User: The target is a DUF4365 domain-containing protein from a Chloroflexota bacterium.

Target sequence: MADASADRALSFVVEQLAQRDLMLFRPIGTSMEVDLAVRGGDGRYVEVRVRSAADGTRTFEVPRLRDRPNLFIVGVVWDGGAPSESWVLPAHVFDRFADGAPNGPRTLDLDADEAEPLGERLAVYKDRWALIAEFSKFHSTLSDPLALQVPLAMG

Starting binder: MSERQRLLYAERIFLRILEIIRRMRRARGGGEEDRVTAQAYIELALYYIKYYVDDREERRELLRFFRALLRGEDADEVYRRFLEYRRRRLR

Here is the predicted structure of the unmutated complex.
Amino acid sequence: MADASADRALSFVVEQLAQRDLMLFRPIGTSMEVDLAVRGGDGRYVEVRVRSAADGTRTFEVPRLRDRPNLFIVGVVWDGGAPSESWVLPAHVFDRFADGAPNGPRTLDLDADEAEPLGERLAVYKDRWALIAEFSKFHSTLSDPLALQVPLAMG
Amino acid sequence: MSERQRLLYAERIFLRILEIIRRMRRARGGGEEDRVTAQAYIELALYYIKYYVDDREERRELLRFFRALLRGEDADEVYRRFLEYRRRRLR
């Protein structure tokens, strides 16, 4: 049974991406830990994993991150039950700044580091829905597919 | 990946950045979204180079170009330097 918070976050993300004339797909099964796929040309996809912050926090948890160039982690932060922030993070950005072992649970806390909070350092990714559309186009135009050269082959 | 493939992929990222920057120069109100997108591509290049380029010297040379973009150096001038580097490596 899906978490009600997770369902609300996914619905919000779908709404935001749909406004950008993107072709969206919901994968059947979750073995690749992907919530949405955004179609690029030639059948290639940008993959999206949606994470909902716990109430009162700006913290996103990923049980296991399988980083790859075409994956985004989209985090939704809540205020009074309504989405107040969205963070459109390429998976490699999440990987770089998240706490946790590479093969275990990962946690990205936007409020970490009182002197220079991660949220300020990563502000470029806040509410940047167009970034997914842009990367969908970029990946779809590669004739020498990133997938042949990408981390999936490397584990 | 061969050095040729790494350089061609890095160049594809660079060309996208350059296209965005040139668009911003031409467009009235070329704006925050384009600037953020260009920065995101620069970050992708930095990550890609660190992840896919094992040779320390090659990594250092490639990072130099994208760090110059991040610092706000003239993108057309940086691209010219990148092309000179590519020419030397792919002779």
């Amino acid at each position: 049974m899906a978490d009600a918070s997770a369902d609300r976050a996914l619905s919000f993300v779908v709404e935001q991406l749909a406004q950008r004339d993107l072709m969206l797909f919901r994968p059947i099964g979750t073995s690749m830990e992907v919530d949405l796929a955004v179609r690029g040309g030639d059948g290639r996809y940008v993959e999206v994993r949606v994470r909902s912050a716990a109430d009162g926090t700006r913290t996103f948890e990923v049980p296991r991150l399988r980083d790859r160039p075409n994956l985004f982690i989209v985090g939704v932060v809540w205020d009074g039950g309504a989405p107040s922030e969205s963070w459109v993070l390429p998976a490699h950005v999440f990987d770089r700044f998240a706490d946790g072992a590479p093969n275990g649970p990962r946690t990205l806390d936007l409020d970490a580091d009182e002197a220079e909070p991660l949220g300020e350092r990563l502000a470029v990714y806040k509410d940047r829905w167009a970034l997914i559309a842009e990367f969908s186009k970029f990946h779809s135009t590669l004739s020498d597919p990133l997938a042949l050269q990408v981390p999936l082959a490397m584990g | 990946m061969s050095e040729r493939q790494r350089l061609l992929y890095a160049e594809r990222i660079f060309l996208r950045i350059l296209e965005i920057i040139r668009r911003m120069r031409r467009a009235r109100g070329g704006g925050e979204e384009d600037r953020v997108t260009a920065q995101a591509y620069i970050e992708l290049a930095l990550y890609y180079i660190k992840y896919y380029v094992d040779d320390r010297e090659e990594r250092r040379e490639l990072l130099r170009f994208f760090r110059a973009l991040l610092r706000g150096e003239d993108a057309d001038e940086v691209y010219r330097r990148f092309l000179e580097y590519r020419r030397r490596r792919l002779r």

Model: All structures and binding outcomes here are computed predictions, not laboratory measurements.

User: The first candidate changes binder glutamine 5 to glutamate, threonine 37 to isoleucine and leucine 44 to phenylalanine. Gln5 grazes target Asp144 and Gln149, Thr37 rests on target Glu134, and Leu44 on target Phe135. What happens?

Model: Predicted binding is stronger, and this becomes the working design. Glu5 has no lasting contact, Ile37 stays on Glu134, and Phe44 reaches target Pro69 as well as Phe135. The binder shifts, and its Arg12 gains a hydrogen bond to the backbone of target Phe138. The larger ring may fill a nonpolar patch better, though no edit can be credited alone.

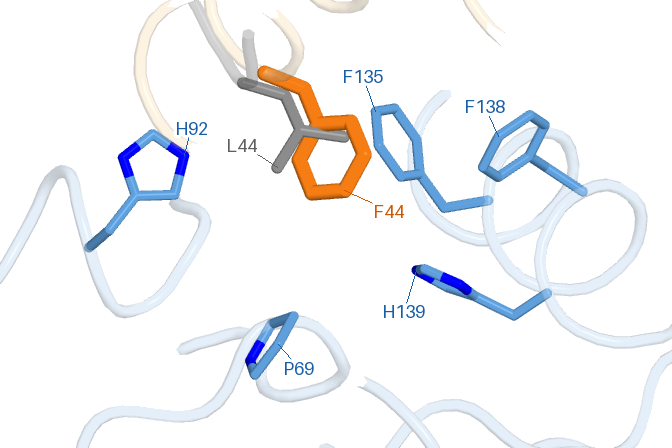
Leucine 44 to phenylalanine near target Pro69 and Phe135, with the old side chain gray, the new one orange and target residues blue. The close-ups each come from a single predicted structure, whose polar contacts are dashed; only those that persist from model to model count as bonds in the text.

User: What about arginine 12 to aspartate, arginine 16 to tyrosine and alanine 40 to valine? Arg12 holds target Phe138, Arg16 forms a salt bridge with target Glu134, and Ala40 brushes target Leu131 and Phe135.

Model: This candidate ranks lower. In a shifted pose, Asp12 hydrogen-bonds to target Ser140, Tyr16 to Glu134, and Val40 meets target Tyr125 and Leu131. Binder Arg23 pairs with Glu134, but binder Tyr41 loses its hydrogen bond there and its packing on Phe138, which may outweigh the gains.

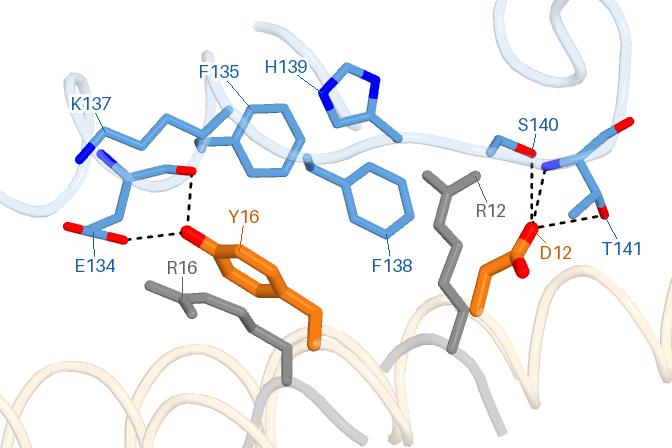
Arginine 12 to aspartate and arginine 16 to tyrosine, near target Glu134, Phe138 and Ser140.

User: Binder Tyr9 lies against target Phe138 and hydrogen-bonds to target Asp144. How does tyrosine 9 to glutamate fare?

Model: It is predicted to impair binding. Glu9 touches target Ser140 instead, the binder moves, and its Arg12 and Tyr41 lose hydrogen bonds. A carboxylate probably cannot replace a ring that covers Phe138 and donates a hydrogen bond to aspartate.

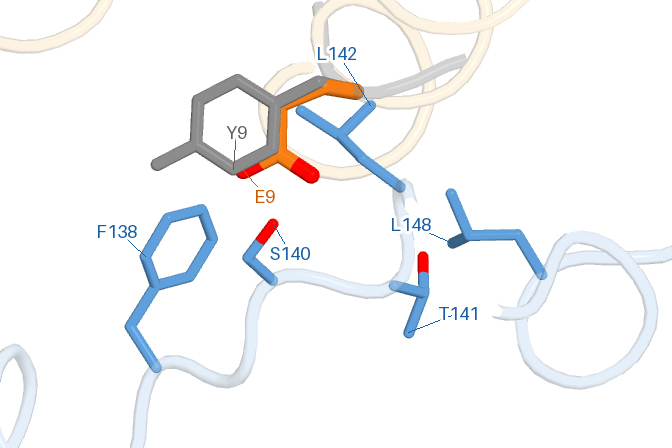
Tyrosine 9 to glutamate near target Phe138 and Ser140, with the old binder laid onto the new pose.

User: Take arginine 12 to tryptophan, tyrosine 41 to glutamine and phenylalanine 44 to lysine. Arg12 engages target Phe138, Tyr41 spans target Glu134, Phe135 and Phe138, and Phe44 meets target Pro69 and Phe135.

Model: Predicted affinity is far lower, with no reliable placement of the binder. Replacing aromatic rings with polar groups plausibly strips the cover from the target's phenylalanines, though Trp12 could also contribute.

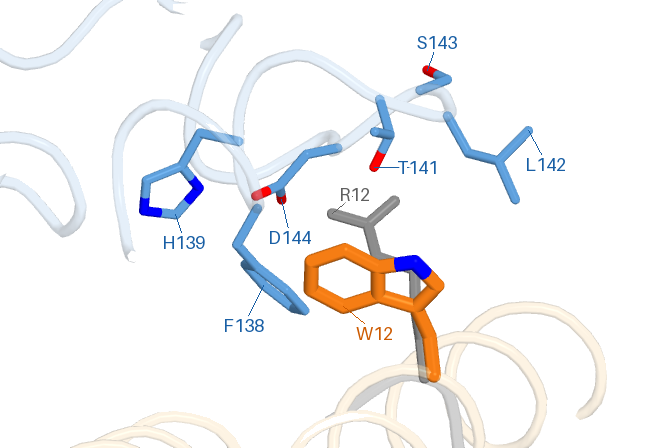
Arginine 12 to tryptophan, laid onto the earlier pose near target Phe138 and His139.

User: And glutamate 33 to glutamine, tyrosine 47 to histidine and tyrosine 48 to arginine? The old residues touch target Ala130, His92 and Leu146, respectively.

Model: The candidate ranks far lower, and its pose is uncertain. Lost tyrosine packing may matter, but the edits cannot be separated.

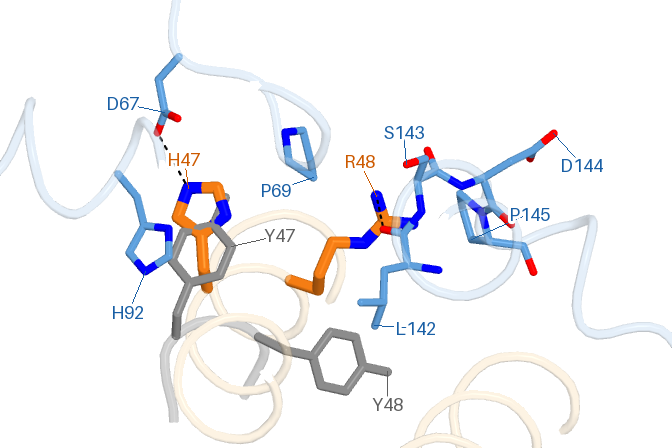
Tyrosine 47 to histidine and tyrosine 48 to arginine, near target Asp67, Pro69 and His92.

User: What does arginine 16 to tyrosine do alone, given the arginine's salt bridge with target Glu134?

Model: Predicted binding is much weaker, with no dependable pose. Neutral tyrosine cannot supply that charge pairing, which likely helps anchor the binder's first helix.

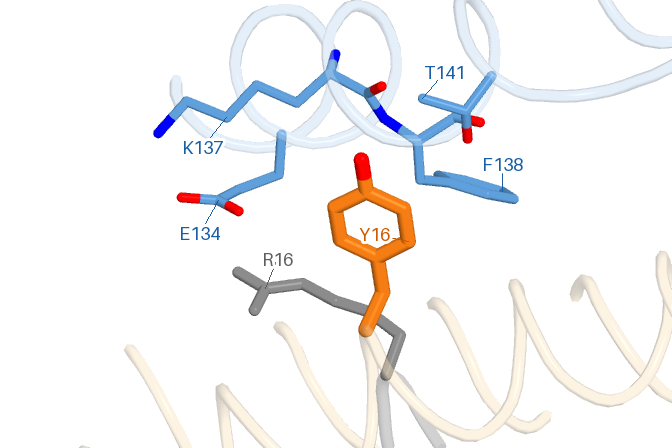
Arginine 16 to tyrosine near target Glu134 and Phe138.

User: Consider tyrosine 9 to tryptophan, glutamate 43 to arginine and tyrosine 48 to phenylalanine. Tyr9 contacts target Phe138 and Asp144, Glu43 skims target His92, Arg96 and Tyr125, and Tyr48 leans on target Leu146.

Model: Together they are predicted to impair binding severely, leaving the placement unresolved. Arg43 might repel Arg96, and both tyrosine hydroxyls disappear, but the cause is not isolated.

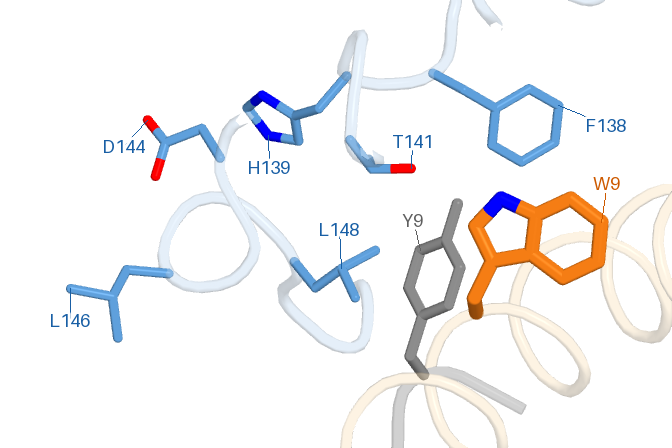
Tyrosine 9 to tryptophan near target Phe138 and Asp144.

User: Binder Glu33 sits against target Ala130. What follows from glutamate 33 to serine?

Model: Predicted affinity is much lower, and no trustworthy pose emerges. That contact hardly explains so large a drop. Charge may count, since the candidate with Gln33 also removes it.

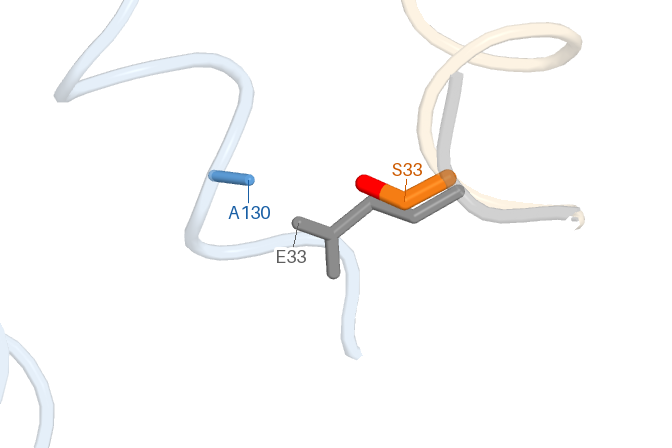
Glutamate 33 to serine beside target Ala130.

User: How about arginine 12 to aspartate by itself? The arginine lies on target Phe138 and hydrogen-bonds to its backbone.

Model: It ranks far lower, without a settled pose. Aspartate is short and cannot donate that hydrogen bond. Curiously, this edit and Tyr16 each cost more alone than together with Val40, so their effects do not simply add.

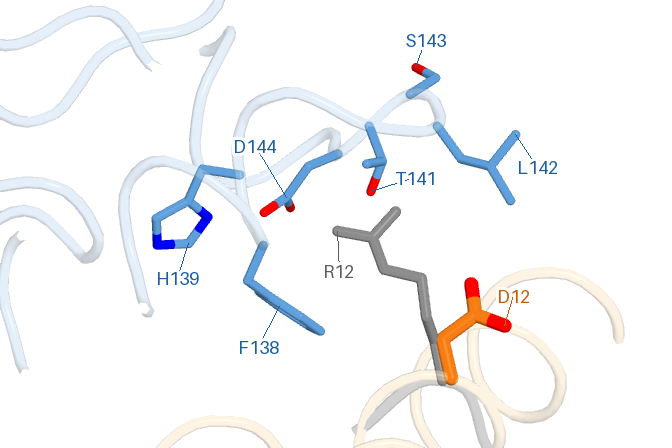
Arginine 12 to aspartate, laid onto the earlier pose near target Phe138 and Asp144.

User: Binder Glu43 makes only glancing contact with target His92, Arg96 and Tyr125. What of glutamate 43 to tryptophan?

Model: Predicted binding is weaker, and the binder's position is unclear. A bulky neutral ring probably suits the neighborhood of Arg96 less well than an acid does.

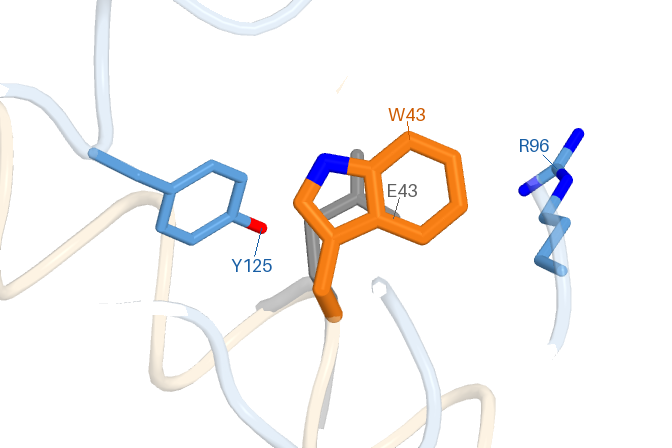
Glutamate 43 to tryptophan near target Arg96 and Tyr125.

User: Binder Val36 nestles against target Val124 and Arg128. What happens with valine 36 to isoleucine?

Model: The candidate ranks much lower and has no reliable pose. Isoleucine adds just one carbon, so the fit may be tight, though no modelled clash confirms this.

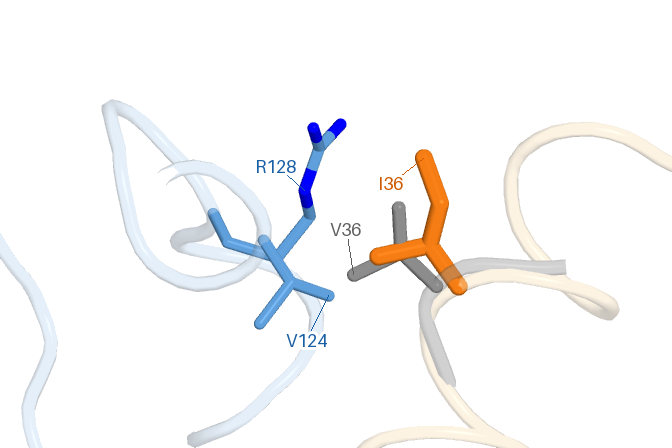
Valine 36 to isoleucine near target Val124 and Arg128.

User: Suppose we combine arginine 16 to phenylalanine, glutamate 32 to aspartate and tyrosine 52 to glutamate. Arg16 and Glu32 form salt bridges with target Glu134 and Arg128, respectively, and Tyr52 touches target Leu146.

Model: Predicted affinity is far lower, with the arrangement left in doubt. Phe16 cannot make a salt bridge, Asp32 may fall short of its partner, and Glu52 brings charge toward a leucine. Any could contribute.

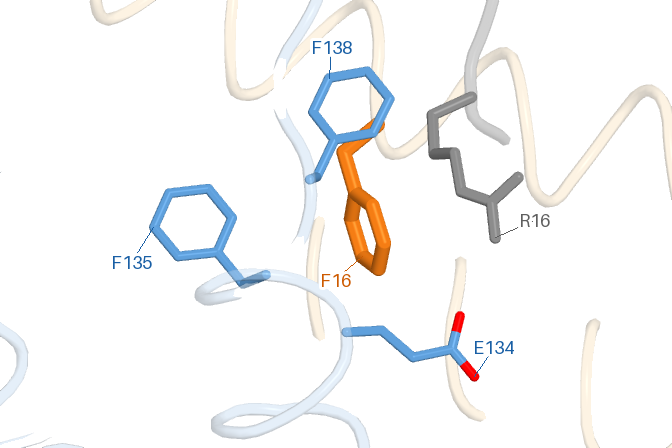
Arginine 16 to phenylalanine near target Glu134 and Phe138.

User: And isoleucine 37 to histidine, alanine 40 to glycine and glutamate 43 to arginine? Ile37 rests on target Glu134, Ala40 grazes target Leu131 and Phe135, and Glu43 brushes target His92, Arg96 and Tyr125.

Model: These are predicted to impair binding greatly, and no convincing pose results. Glycine may loosen the binder's second helix, while Arg43 would again put a positive charge near Arg96.

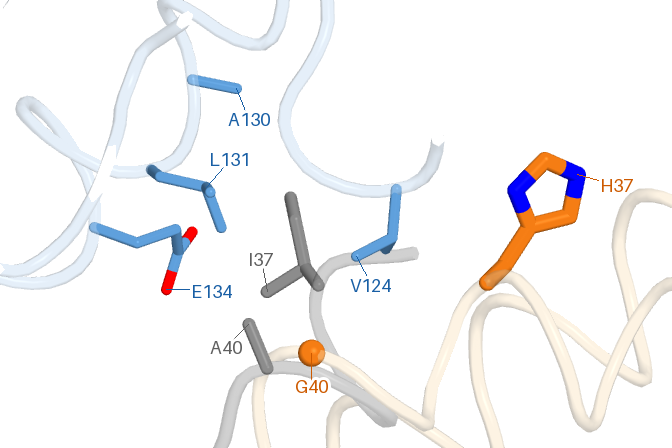
Isoleucine 37 to histidine and alanine 40 to glycine, laid onto the earlier pose near target Leu131 and Glu134.

User: What about arginine 12 to lysine, where the arginine packs against target Phe138 and bonds to its backbone?

Model: It ranks lower. Lys12 keeps the packing but loses the hydrogen bond, and the binder shifts, bringing its Tyr9 onto target Thr141 and Leu142. Positive charge alone seems insufficient.

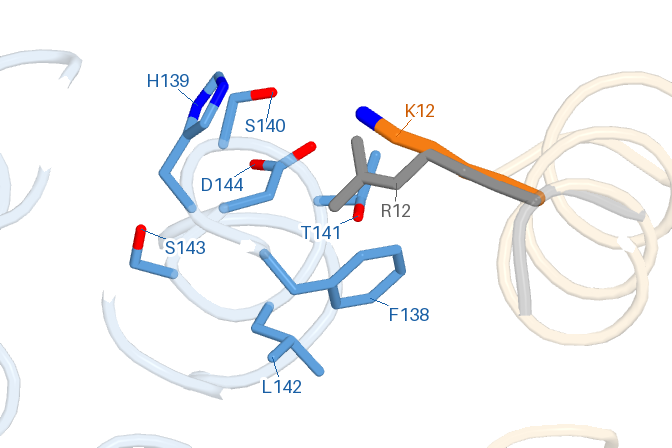
Arginine 12 to lysine near target Phe138, Thr141 and Leu142.

User: And arginine 12 to histidine, at that same contact with target Phe138?

Model: Predicted binding is far weaker, and the pose is undetermined. Histidine probably lacks the reach that lets both arginine and lysine lie along Phe138.

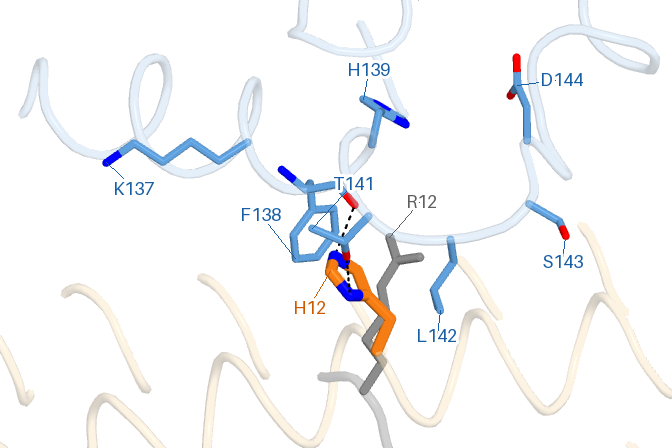
Arginine 12 to histidine near target Phe138 and His139.

User: Take isoleucine 13 to valine, arginine 16 to alanine and glutamate 43 to aspartate. Ile13 touches target Phe138, Arg16 pairs with target Glu134, and Glu43 skims target His92, Arg96 and Tyr125.

Model: This ranks far lower, with no dependable placement. Every side chain gets shorter. Losing the Arg16 salt bridge is a plausible cause, though the other edits may share it.

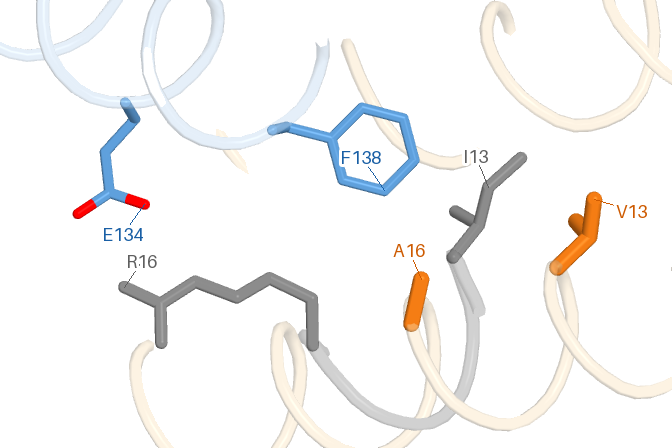
Arginine 16 to alanine and isoleucine 13 to valine, laid onto the earlier pose near target Glu134 and Phe138.

User: Binder Tyr51 has no lasting target contact in the working design. How does tyrosine 51 to arginine fare?

Model: It is predicted to improve binding greatly and becomes the working design. Arg51 makes no steady contact either. Elsewhere, binder Ala40 settles onto target Phe135 and binder Phe44 reaches target His139, while binder Tyr41 loses its hydrogen bond to the backbone of target Glu134 and binder Arg12 nears the like-charged target Arg44. The effect appears indirect, and these contacts do not explain its size.

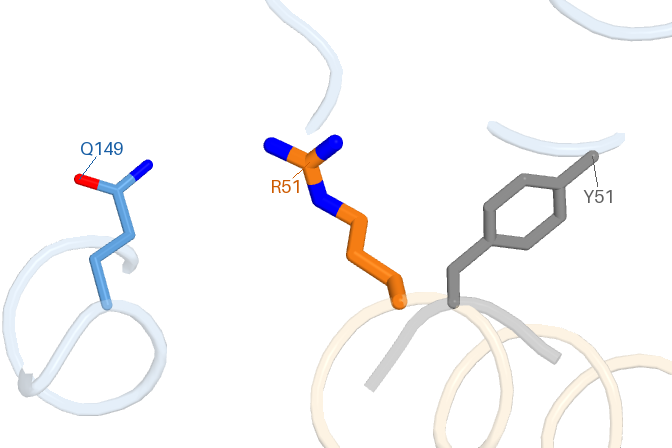
Tyrosine 51 to arginine near target Gln149.

User: From there, what about arginine 16 to tyrosine, lysine 50 to alanine and aspartate 76 to glutamate? Arg16 pairs with target Glu134, and the other two have no persistent contact.

Model: Predicted affinity is much lower. Tyr16 hydrogen-bonds to Glu134 and touches target Phe138, while Ala50 and Glu76 stay uninvolved. The binder shifts, its Arg23 pairs with Glu134, and its Arg12 lets go of Phe138. Tyr16 is the likely cause, given its earlier result alone.

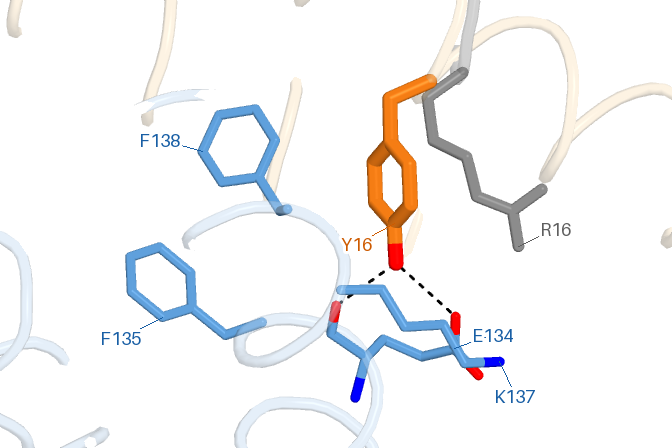
Arginine 16 to tyrosine near target Glu134, Phe135 and Phe138.

User: Which design is best overall, and what does this target want?

Model: The best carries glutamine 5 to glutamate, threonine 37 to isoleucine, leucine 44 to phenylalanine and tyrosine 51 to arginine. It ranks far higher than the start, with a confidently predicted interface.

Final binder: MSERERLLYAERIFLRILEIIRRMRRARGGGEEDRVIAQAYIEFALYYIKRYVDDREERRELLRFFRALLRGEDADEVYRRFLEYRRRRLR

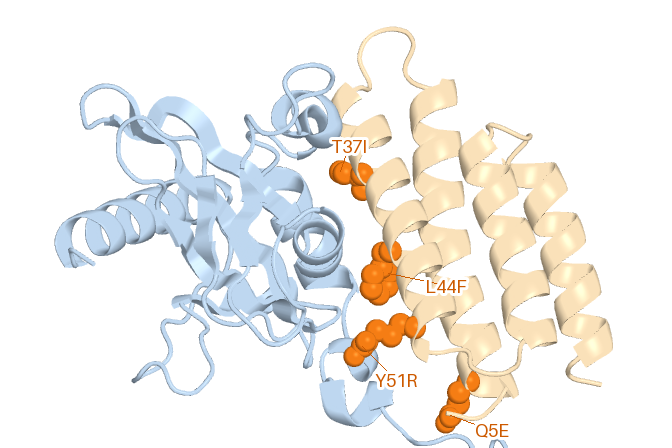
The final complex, with the target pale blue, the binder pale orange and side chains that differ from the start as orange spheres.

The predictions favor aromatic and nonpolar cover for target Phe135 and Phe138, supplied by binder Tyr41, Phe44, Ile13 and Ala40, with Ile37 alongside and Tyr47 against target His92 and Asp67. Around this, they favor long charged side chains: binder Arg12 at the Phe138 backbone, and binder Arg16, Glu32 and Glu43 paired with target Glu134, Arg128 and Arg96, respectively. Single edits also support binder Tyr9, Glu33, the compact Val36 and Arg51, whereas the cases for Ile13, Glu32, Ile37, Ala40, Tyr41, Phe44 and Tyr47 rest on contacts and combined edits.

The predictions argue against replacing either arginine at binder positions 12 and 16, removing the acids at 33 and 43, enlarging position 36, or trading interface rings for charged or polar groups.